Shaping a nanobody against a bacterial DUF6922 protein

The target is a bacterial DUF6922 domain-containing protein, possibly one domain of it: MLNNFRTLFWDIDTKKFRPKKFPKYTIERLLEFGDLTSLKWLEKTFSKHKIYNIAKKSRALSKKSKIFAKVRYGH

The starting binder is a 117-residue nanobody: QVQLQESGGGLVQPGGSLRLSCAASGFTVSDYLMRWYRQAPGEEREFVAFIAALIGTTNYADSVKGRFTISRDNGKNTLYLQMNSLKPEDTAVYFCVAERFGSPPSWGQGTQVTVSS

Here is the predicted structure of the unmutated complex.
């Protein structure tokens, strides 16, 4: 599990990173930089409602990622 | 089977340009996190750039920002690194790297870039 995050979390020590304890950071990183497999994991780990609420309020996500999140989760 | 083949390396003068290519087979480049790394003799390998799978967001090492551009051509299933304003410190073997969440990364064999007068 944690090895799968090293590439996406290049700015932190992934050996100590616990993604479920940091939902805002994890959701933002995987929406911006993830692949389809990491999105499936994200959706199993957090509710789609929580993903969208964090994405909607985020100051870190690009406009393109916010549009992606609205299309995928904004129901 | 994931396979990566780099090309486009060579000898270039300072201030010059090169375009590296990484032809991929066994997977679709837009489905993977695609990266360039480099390694100079006697040094550890160093991150250069990546392009994200879904959104296509790019990111660069500070040492190459503004000079290097990562891109992909999904029709040719190929990753590129456009390198402009090359400096002697850019001399290295450049590696194409493909990674999918849940799997170890796959590395190409590398292509040599030499920047010298």
């Amino acid at each position: 599990m944690l090895n799968n995050f090293r590439t996406l979390f290049w700015d932190i020590d992934t050996k100590k990173f616990r993604p479920k304890k940091f939902p805002k950071y994890t959701i933002e990183r995987l929406l911006e930089f993830g692949d389809l497999t990491s999105l499936k994991w994200l959706e199993k780990t957090f509710s789609k409602h929580k993903i969208y609420n964090i994405a909607k309020k985020s100051r870190a996500l690009s406009k393109k990622s916010k549009i992606f999140a609205k299309v995928r989760y904004g129901h | 089977q994931v396979q990566l083949q780099e090309s486009g390396g060579g000898l270039v003068q300072p201030g010059g340009s090169l375009r590296l290519s990484c032809a991929a087979s066994g997977f679709t480049v837009s489905d993977y996190l695609m990266r360039w790394y480099r390694q100079a003799p006697g040094e550890e390998r160093e991150f250069v750039a990546f392009i994200a799978a879904l959104i296509g967001t790019t990111n660069y090492a500070d040492s190459v920002k503004g000079r290097f551009t990562i891109s992909r051509d999904n029709g040719k299933n190929t990753l590129y690194l456009q390198m402009n304003s090359l400096k002697p410190e850019d001399t290295a073997v450049y590696f194409c790297v493909a990674e999918r969440f849940g799997s170890p990364p796959s590395w190409g064999q590398g292509t040599q870039v030499t920047v010298s007068s």

The target's site includes aromatic residues (Phe5, Trp10, Phe33, Trp41, Phe68) and polar ones (Thr7, Glu32, Asp35, Lys64, Ser65). The nanobody meets it with all three binding loops, CDR1 to CDR3. Numbering is sequential along each chain, and every substitution is in the binder. All structures and outcomes here are model predictions, so experiments might show something different.

Does Phe50→Arg/Leu54→Lys tend to improve or spoil binding? It is predicted to spoil it. In CDR2, Phe50 rests against the target's Trp10 and Phe33, and Leu54 against its Gly34, Asp35, Leu36 and Leu39. Charges probably suit these largely greasy surfaces poorly, but no reliable pose emerges, and neither substitution can be singled out.

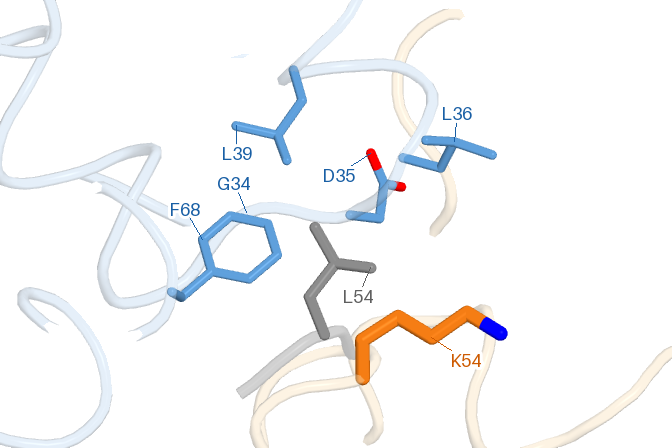
Leu54→Lys laid onto the earlier pose near target Gly34, Asp35 and Leu39, with the old side chain gray, the new one orange and target residues blue. Dashes in these pictures mark polar contacts in a single prediction; the description keeps to bonds found in a majority of the models.

Compared with the working design, still the starting one, does Asn59→Tyr/Arg100→Tyr bind better? No, predicted binding declines. Asn59 in CDR2 lies against the target's Trp10, while Arg100 in CDR3 only grazes its Asp35 and Thr37. The tyrosines yield no trustworthy pose, so contacts cannot tell us why.

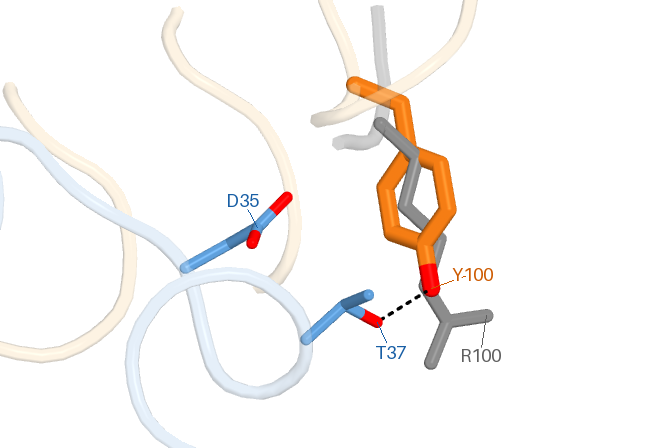
Arg100→Tyr beside target Asp35 and Thr37.

How does Asn59→Gly/Phe101→Leu fare? It fares worse in the model, again without a dependable pose. Phe101 in CDR3 touches the target's Asn4, Phe5, Thr37, Ser38 and Trp41. Leucine may fill that space less well, and glycine leaves no side chain to meet Trp10. Either could matter.

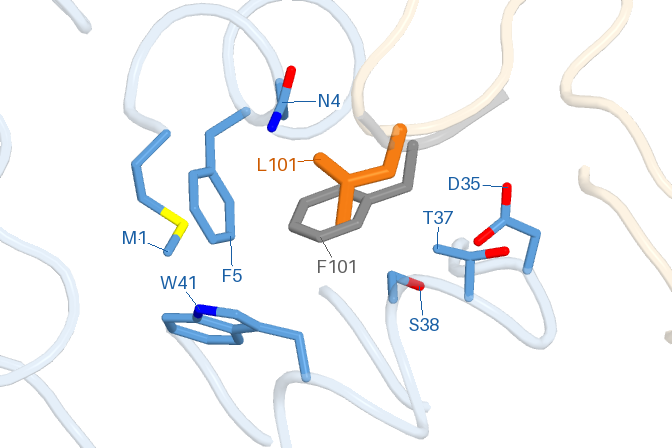
Phe101→Leu laid onto the earlier pose near target Phe5, Thr37, Ser38 and Trp41.

Would Leu54→Phe/Ile55→Arg help or hurt? It is expected to hurt. Ile55 in CDR2 leans on the target's Lys64 and Phe68. Arginine would bring a positive charge near that lysine, and the ring at 54 may crowd the loop, though with no convincing pose both ideas remain guesses.

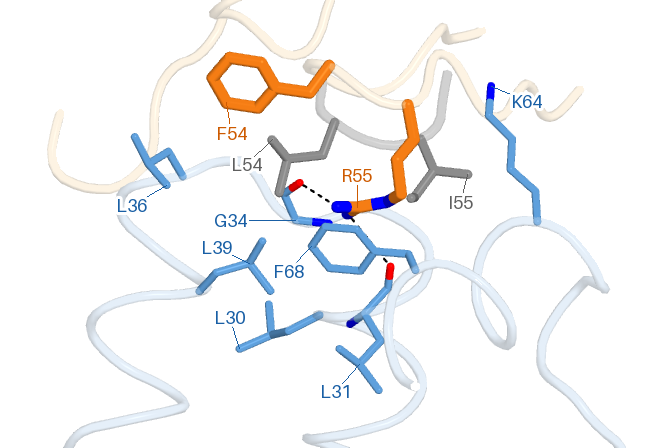
Leu54→Phe/Ile55→Arg among target Leu36, Leu39, Lys64 and Phe68.

Does Arg35→Lys/Thr57→Asn improve on the working design? Yes, predicted binding improves. Lys35, by CDR1, hydrogen-bonds to the target's Thr7, which arginine only touched. In CDR2, Asn57 gives up one of threonine's bonds to the target's Glu32, keeps the one to its backbone, and adds one to Ser65. Elsewhere, the binder's Tyr37 gains a bond to Thr7 and its Leu54 loses a backbone bond to Gly34. The new polar links plausibly outweigh the losses, and we carry both substitutions forward.

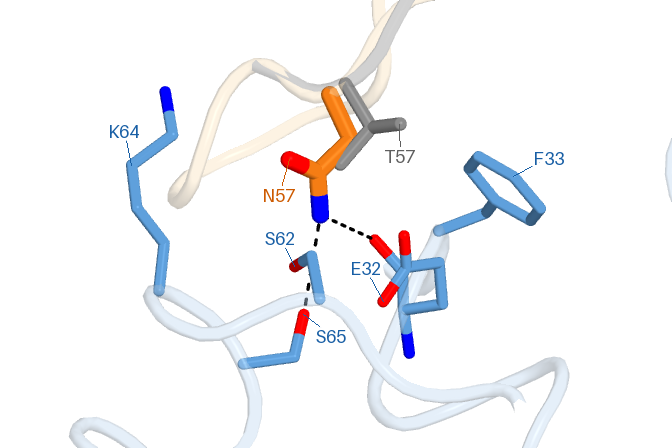
Thr57→Asn beside target Glu32, Phe33 and Ser65.

How does Ile55→Val/Ser103→Gly compare? It fares about equally in the prediction, so we leave it behind. Valine restores a backbone hydrogen bond to the target's Lys64, missing in the working design, but no longer reaches Ser65, perhaps an even trade. Position 103 in CDR3 merely brushes the target's Asn4 either way.

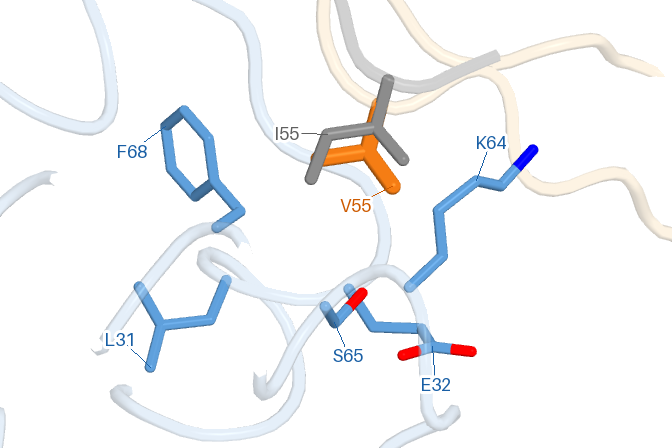
Ile55→Val near target Lys64, Ser65 and Phe68.

What does Leu54→Gly do to binding? It is predicted to spoil it badly. Leucine now sits against the target's Asp35 and Leu36, and without it no credible pose remains. Glycine removes that packing and makes the backbone more flexible, either of which could unsettle CDR2.

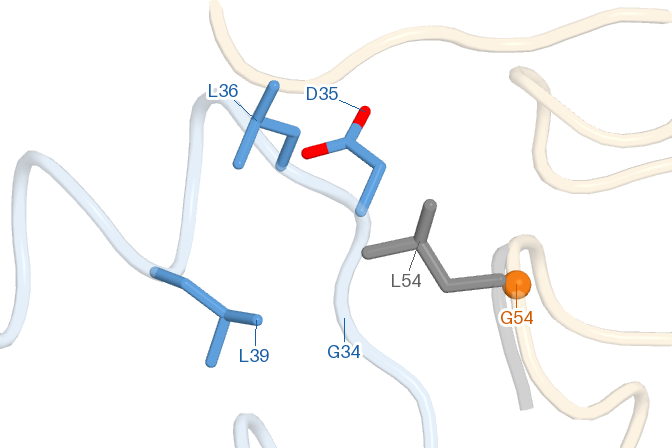
Leu54→Gly near target Gly34, Asp35, Leu36 and Leu39.

Is binding better with Asn57→Arg? No, modelled binding declines. Arginine forms a salt bridge with the target's Glu32, but forfeits the hydrogen bonds to that residue's backbone and to Ser65. The binder's Tyr37 also loses its bond to Thr7. A charge pair apparently cannot replace well-placed neutral bonds here.

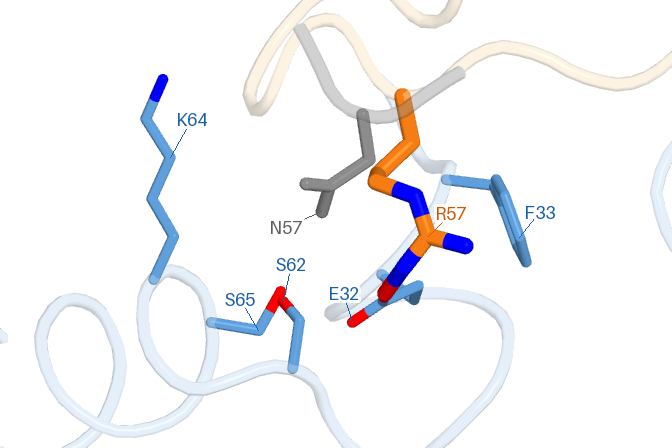
Asn57→Arg beside target Glu32, Phe33 and Ser65.

How does Ile55→Leu fare? It fares better in the model and joins the working design. Leucine still packs against the target's Ser65 and Phe68, and swaps packing on Lys64 for a backbone hydrogen bond to it. The binder's Leu54 regains its bond to Gly34 and reaches Phe68, although its Tyr37 lets go of Thr7. Moving the side chain's branch away from the backbone may let the loop seat better.

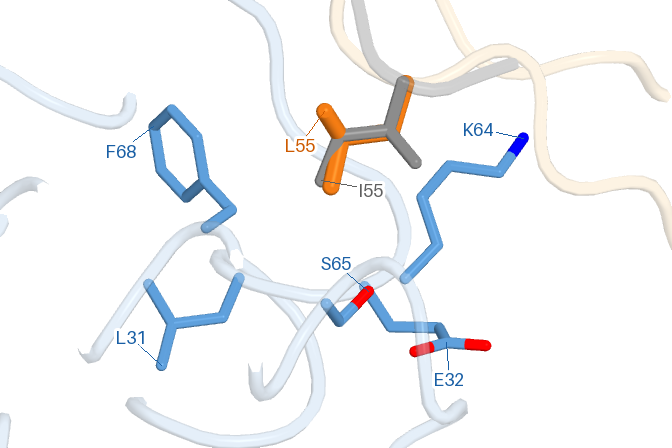
Ile55→Leu near target Lys64, Ser65 and Phe68.

With Leu55 in place, does Asn57→Arg help or hurt? It is still predicted to hurt. The same two hydrogen bonds give way to the salt bridge with the target's Glu32, and now the binder's Glu99 in CDR3 also loses hold of Phe5. The repeat suggests that the trouble lies at position 57 itself.

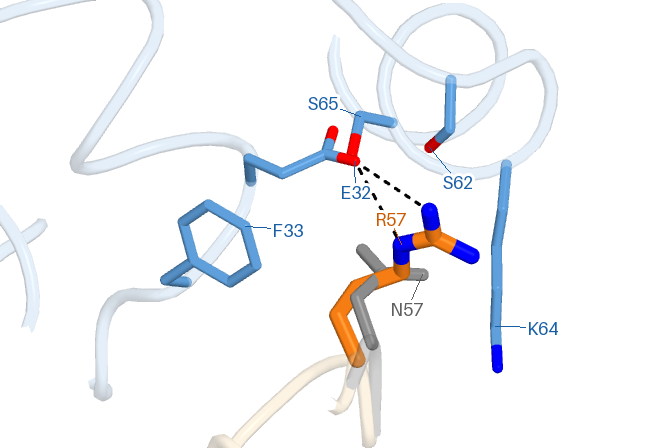
Asn57→Arg near target Glu32, Ser62 and Ser65.

Does Lys35→Arg/Asn57→Arg beat the working design? No, computed binding falls sharply. Arg57 makes its familiar trade, while Arg35 keeps lysine's hydrogen bond to the target's Thr7. The binder's Leu33 and Phe101 lose contact with Phe5 and Leu2, respectively. Since the drop exceeds that from Arg57 alone, lysine seems preferable at 35, though its own contacts do not show why.

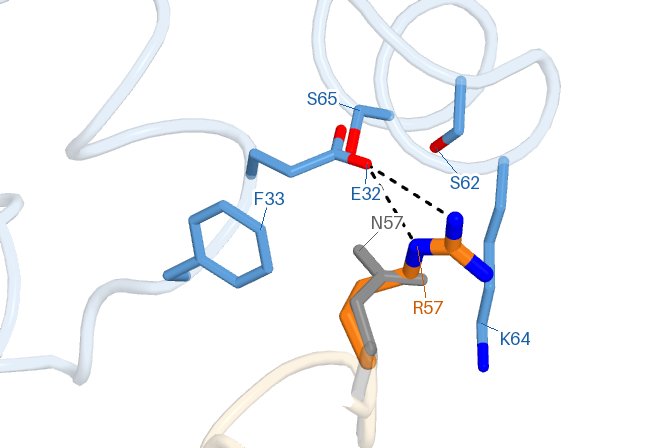
Asn57→Arg with target Glu32, Phe33, Lys64 and Ser65.

How does Ala52→Tyr compare? It fares far worse in the prediction, and no reliable pose is found. Alanine's methyl group, in CDR2, lies against the target's Phe33, where there is probably no room for another ring.

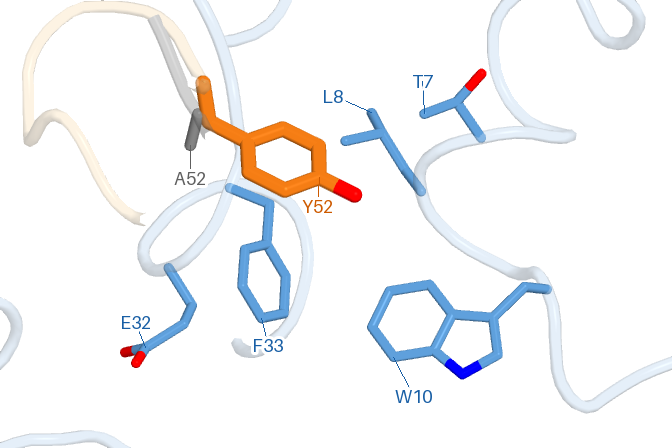
Ala52→Tyr near target Trp10, Glu32 and Phe33.

Does Leu55→Tyr tend to improve or spoil binding? It is expected to spoil it severely. Tyrosine still touches the target's Phe68, but loses the Ser65 contact and the backbone bond to Lys64, while the binder's Leu54 slips off Phe68. The ring appears too bulky for a spot that accepts branched aliphatic side chains.

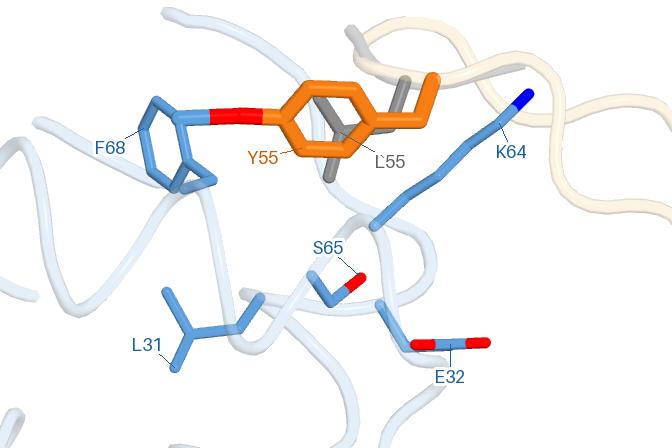
Leu55→Tyr near target Lys64, Ser65 and Phe68.

Is Leu33→Thr/Pro105→Glu an improvement? Yes, predicted binding improves, and we keep both. The binder's Leu33 in CDR1 packs against the target's Phe5 and Leu8, whereas threonine only skims Phe5 and Phe33. In CDR3, Pro105 has no lasting contact, and glutamate just brushes the target's Thr7. The contacts do not explain the gain or assign it to either substitution.

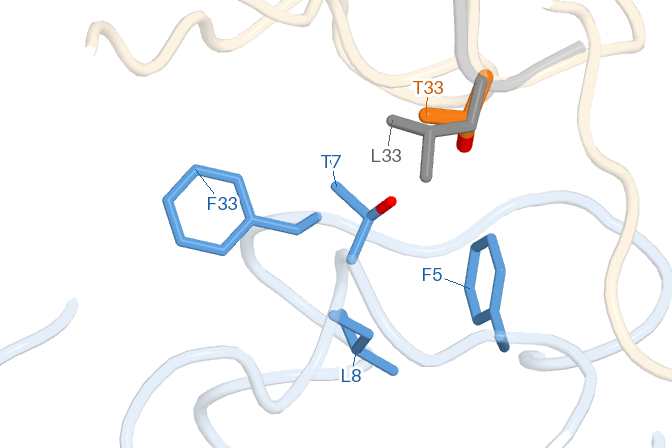
Leu33→Thr near target Phe5, Leu8 and Phe33.

How does Leu54→Pro/Glu105→Arg fare? It fares much worse in the model. Proline loses leucine's backbone bond to the target's Gly34 and its packing on Asp35 and Phe68, and the binder's Ala53 leaves Asp35 too. Position 105 stays marginal. Proline, rigid and lacking a backbone NH, is the likelier cause, although the charge reversal may contribute.

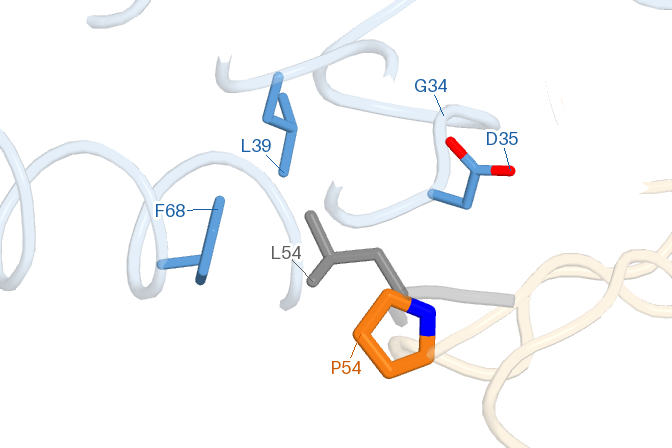
Leu54→Pro near target Gly34, Asp35 and Phe68.

Does Ala52→Ser help or hurt? It is predicted to hurt. Both residues touch the target's Phe33, so the contacts alone give no reason. Serine's hydroxyl may pay for burial without finding a partner, which, together with the tyrosine result, suggests a small nonpolar slot.

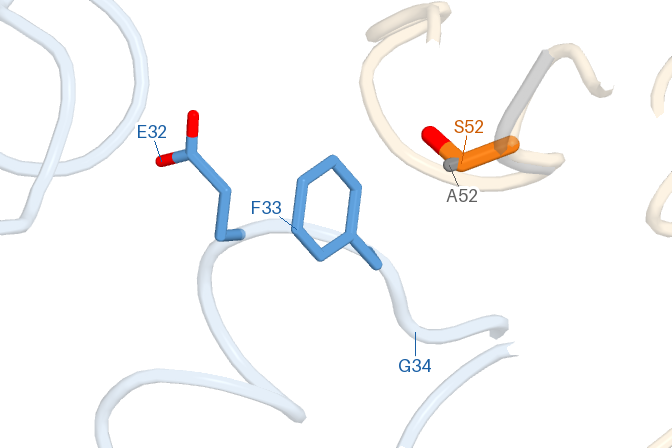
Ala52→Ser beside target Glu32, Phe33 and Gly34.

Does Phe50→Thr bind better than the working design? No, modelled binding declines. Phenylalanine spans the target's Thr7, Trp10 and Phe33, while threonine reaches only Phe33. A broad ring seems necessary to cover this patch.

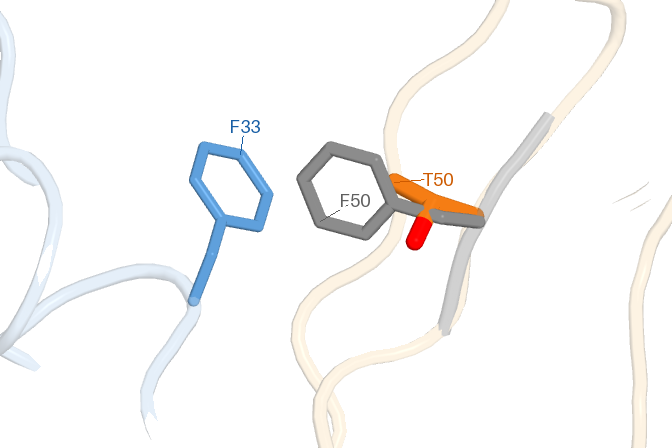
Phe50→Thr beside target Phe33, with the old binder laid onto the new pose.

The best design overall carries Leu33→Thr/Arg35→Lys/Ile55→Leu/Thr57→Asn/Pro105→Glu. It is predicted to bind far better than the start, with moderate confidence in its interface. Its sequence is: QVQLQESGGGLVQPGGSLRLSCAASGFTVSDYTMKWYRQAPGEEREFVAFIAALLGNTNYADSVKGRFTISRDNGKNTLYLQMNSLKPEDTAVYFCVAERFGSPESWGQGTQVTVSS

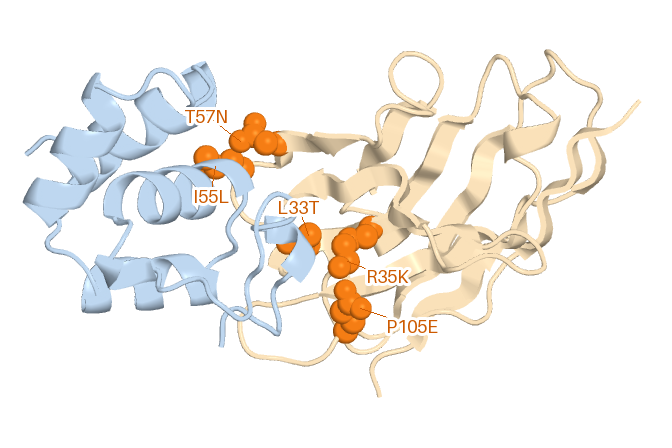
The final complex, with the target pale blue, the binder pale orange and side chains that differ from the start as orange spheres.

So what does this target want? The predictions favor a closely fitted CDR2: an aromatic ring at 50 over the target's Trp10 and Phe33, a small nonpolar alanine at 52, and leucines at 54 and 55 that share Phe68 and bond through their backbones to Gly34 and Lys64. They favor asparagine at 57, linking the target's Glu32 backbone and Ser65, and lysine at 35 facing Thr7. In CDR3, Glu99 bonds to the target's backbone at Phe5 and Arg6, and Phe101 nestles against Phe5 and Trp41, though neither is tested alone. Thr33 and Glu105 are supported only as a pair.

The predictions disfavor shrinking position 50, adding bulk or polarity at 52, glycine and probably proline at 54, tyrosine at 55, and arginine at 57, even though it makes a salt bridge.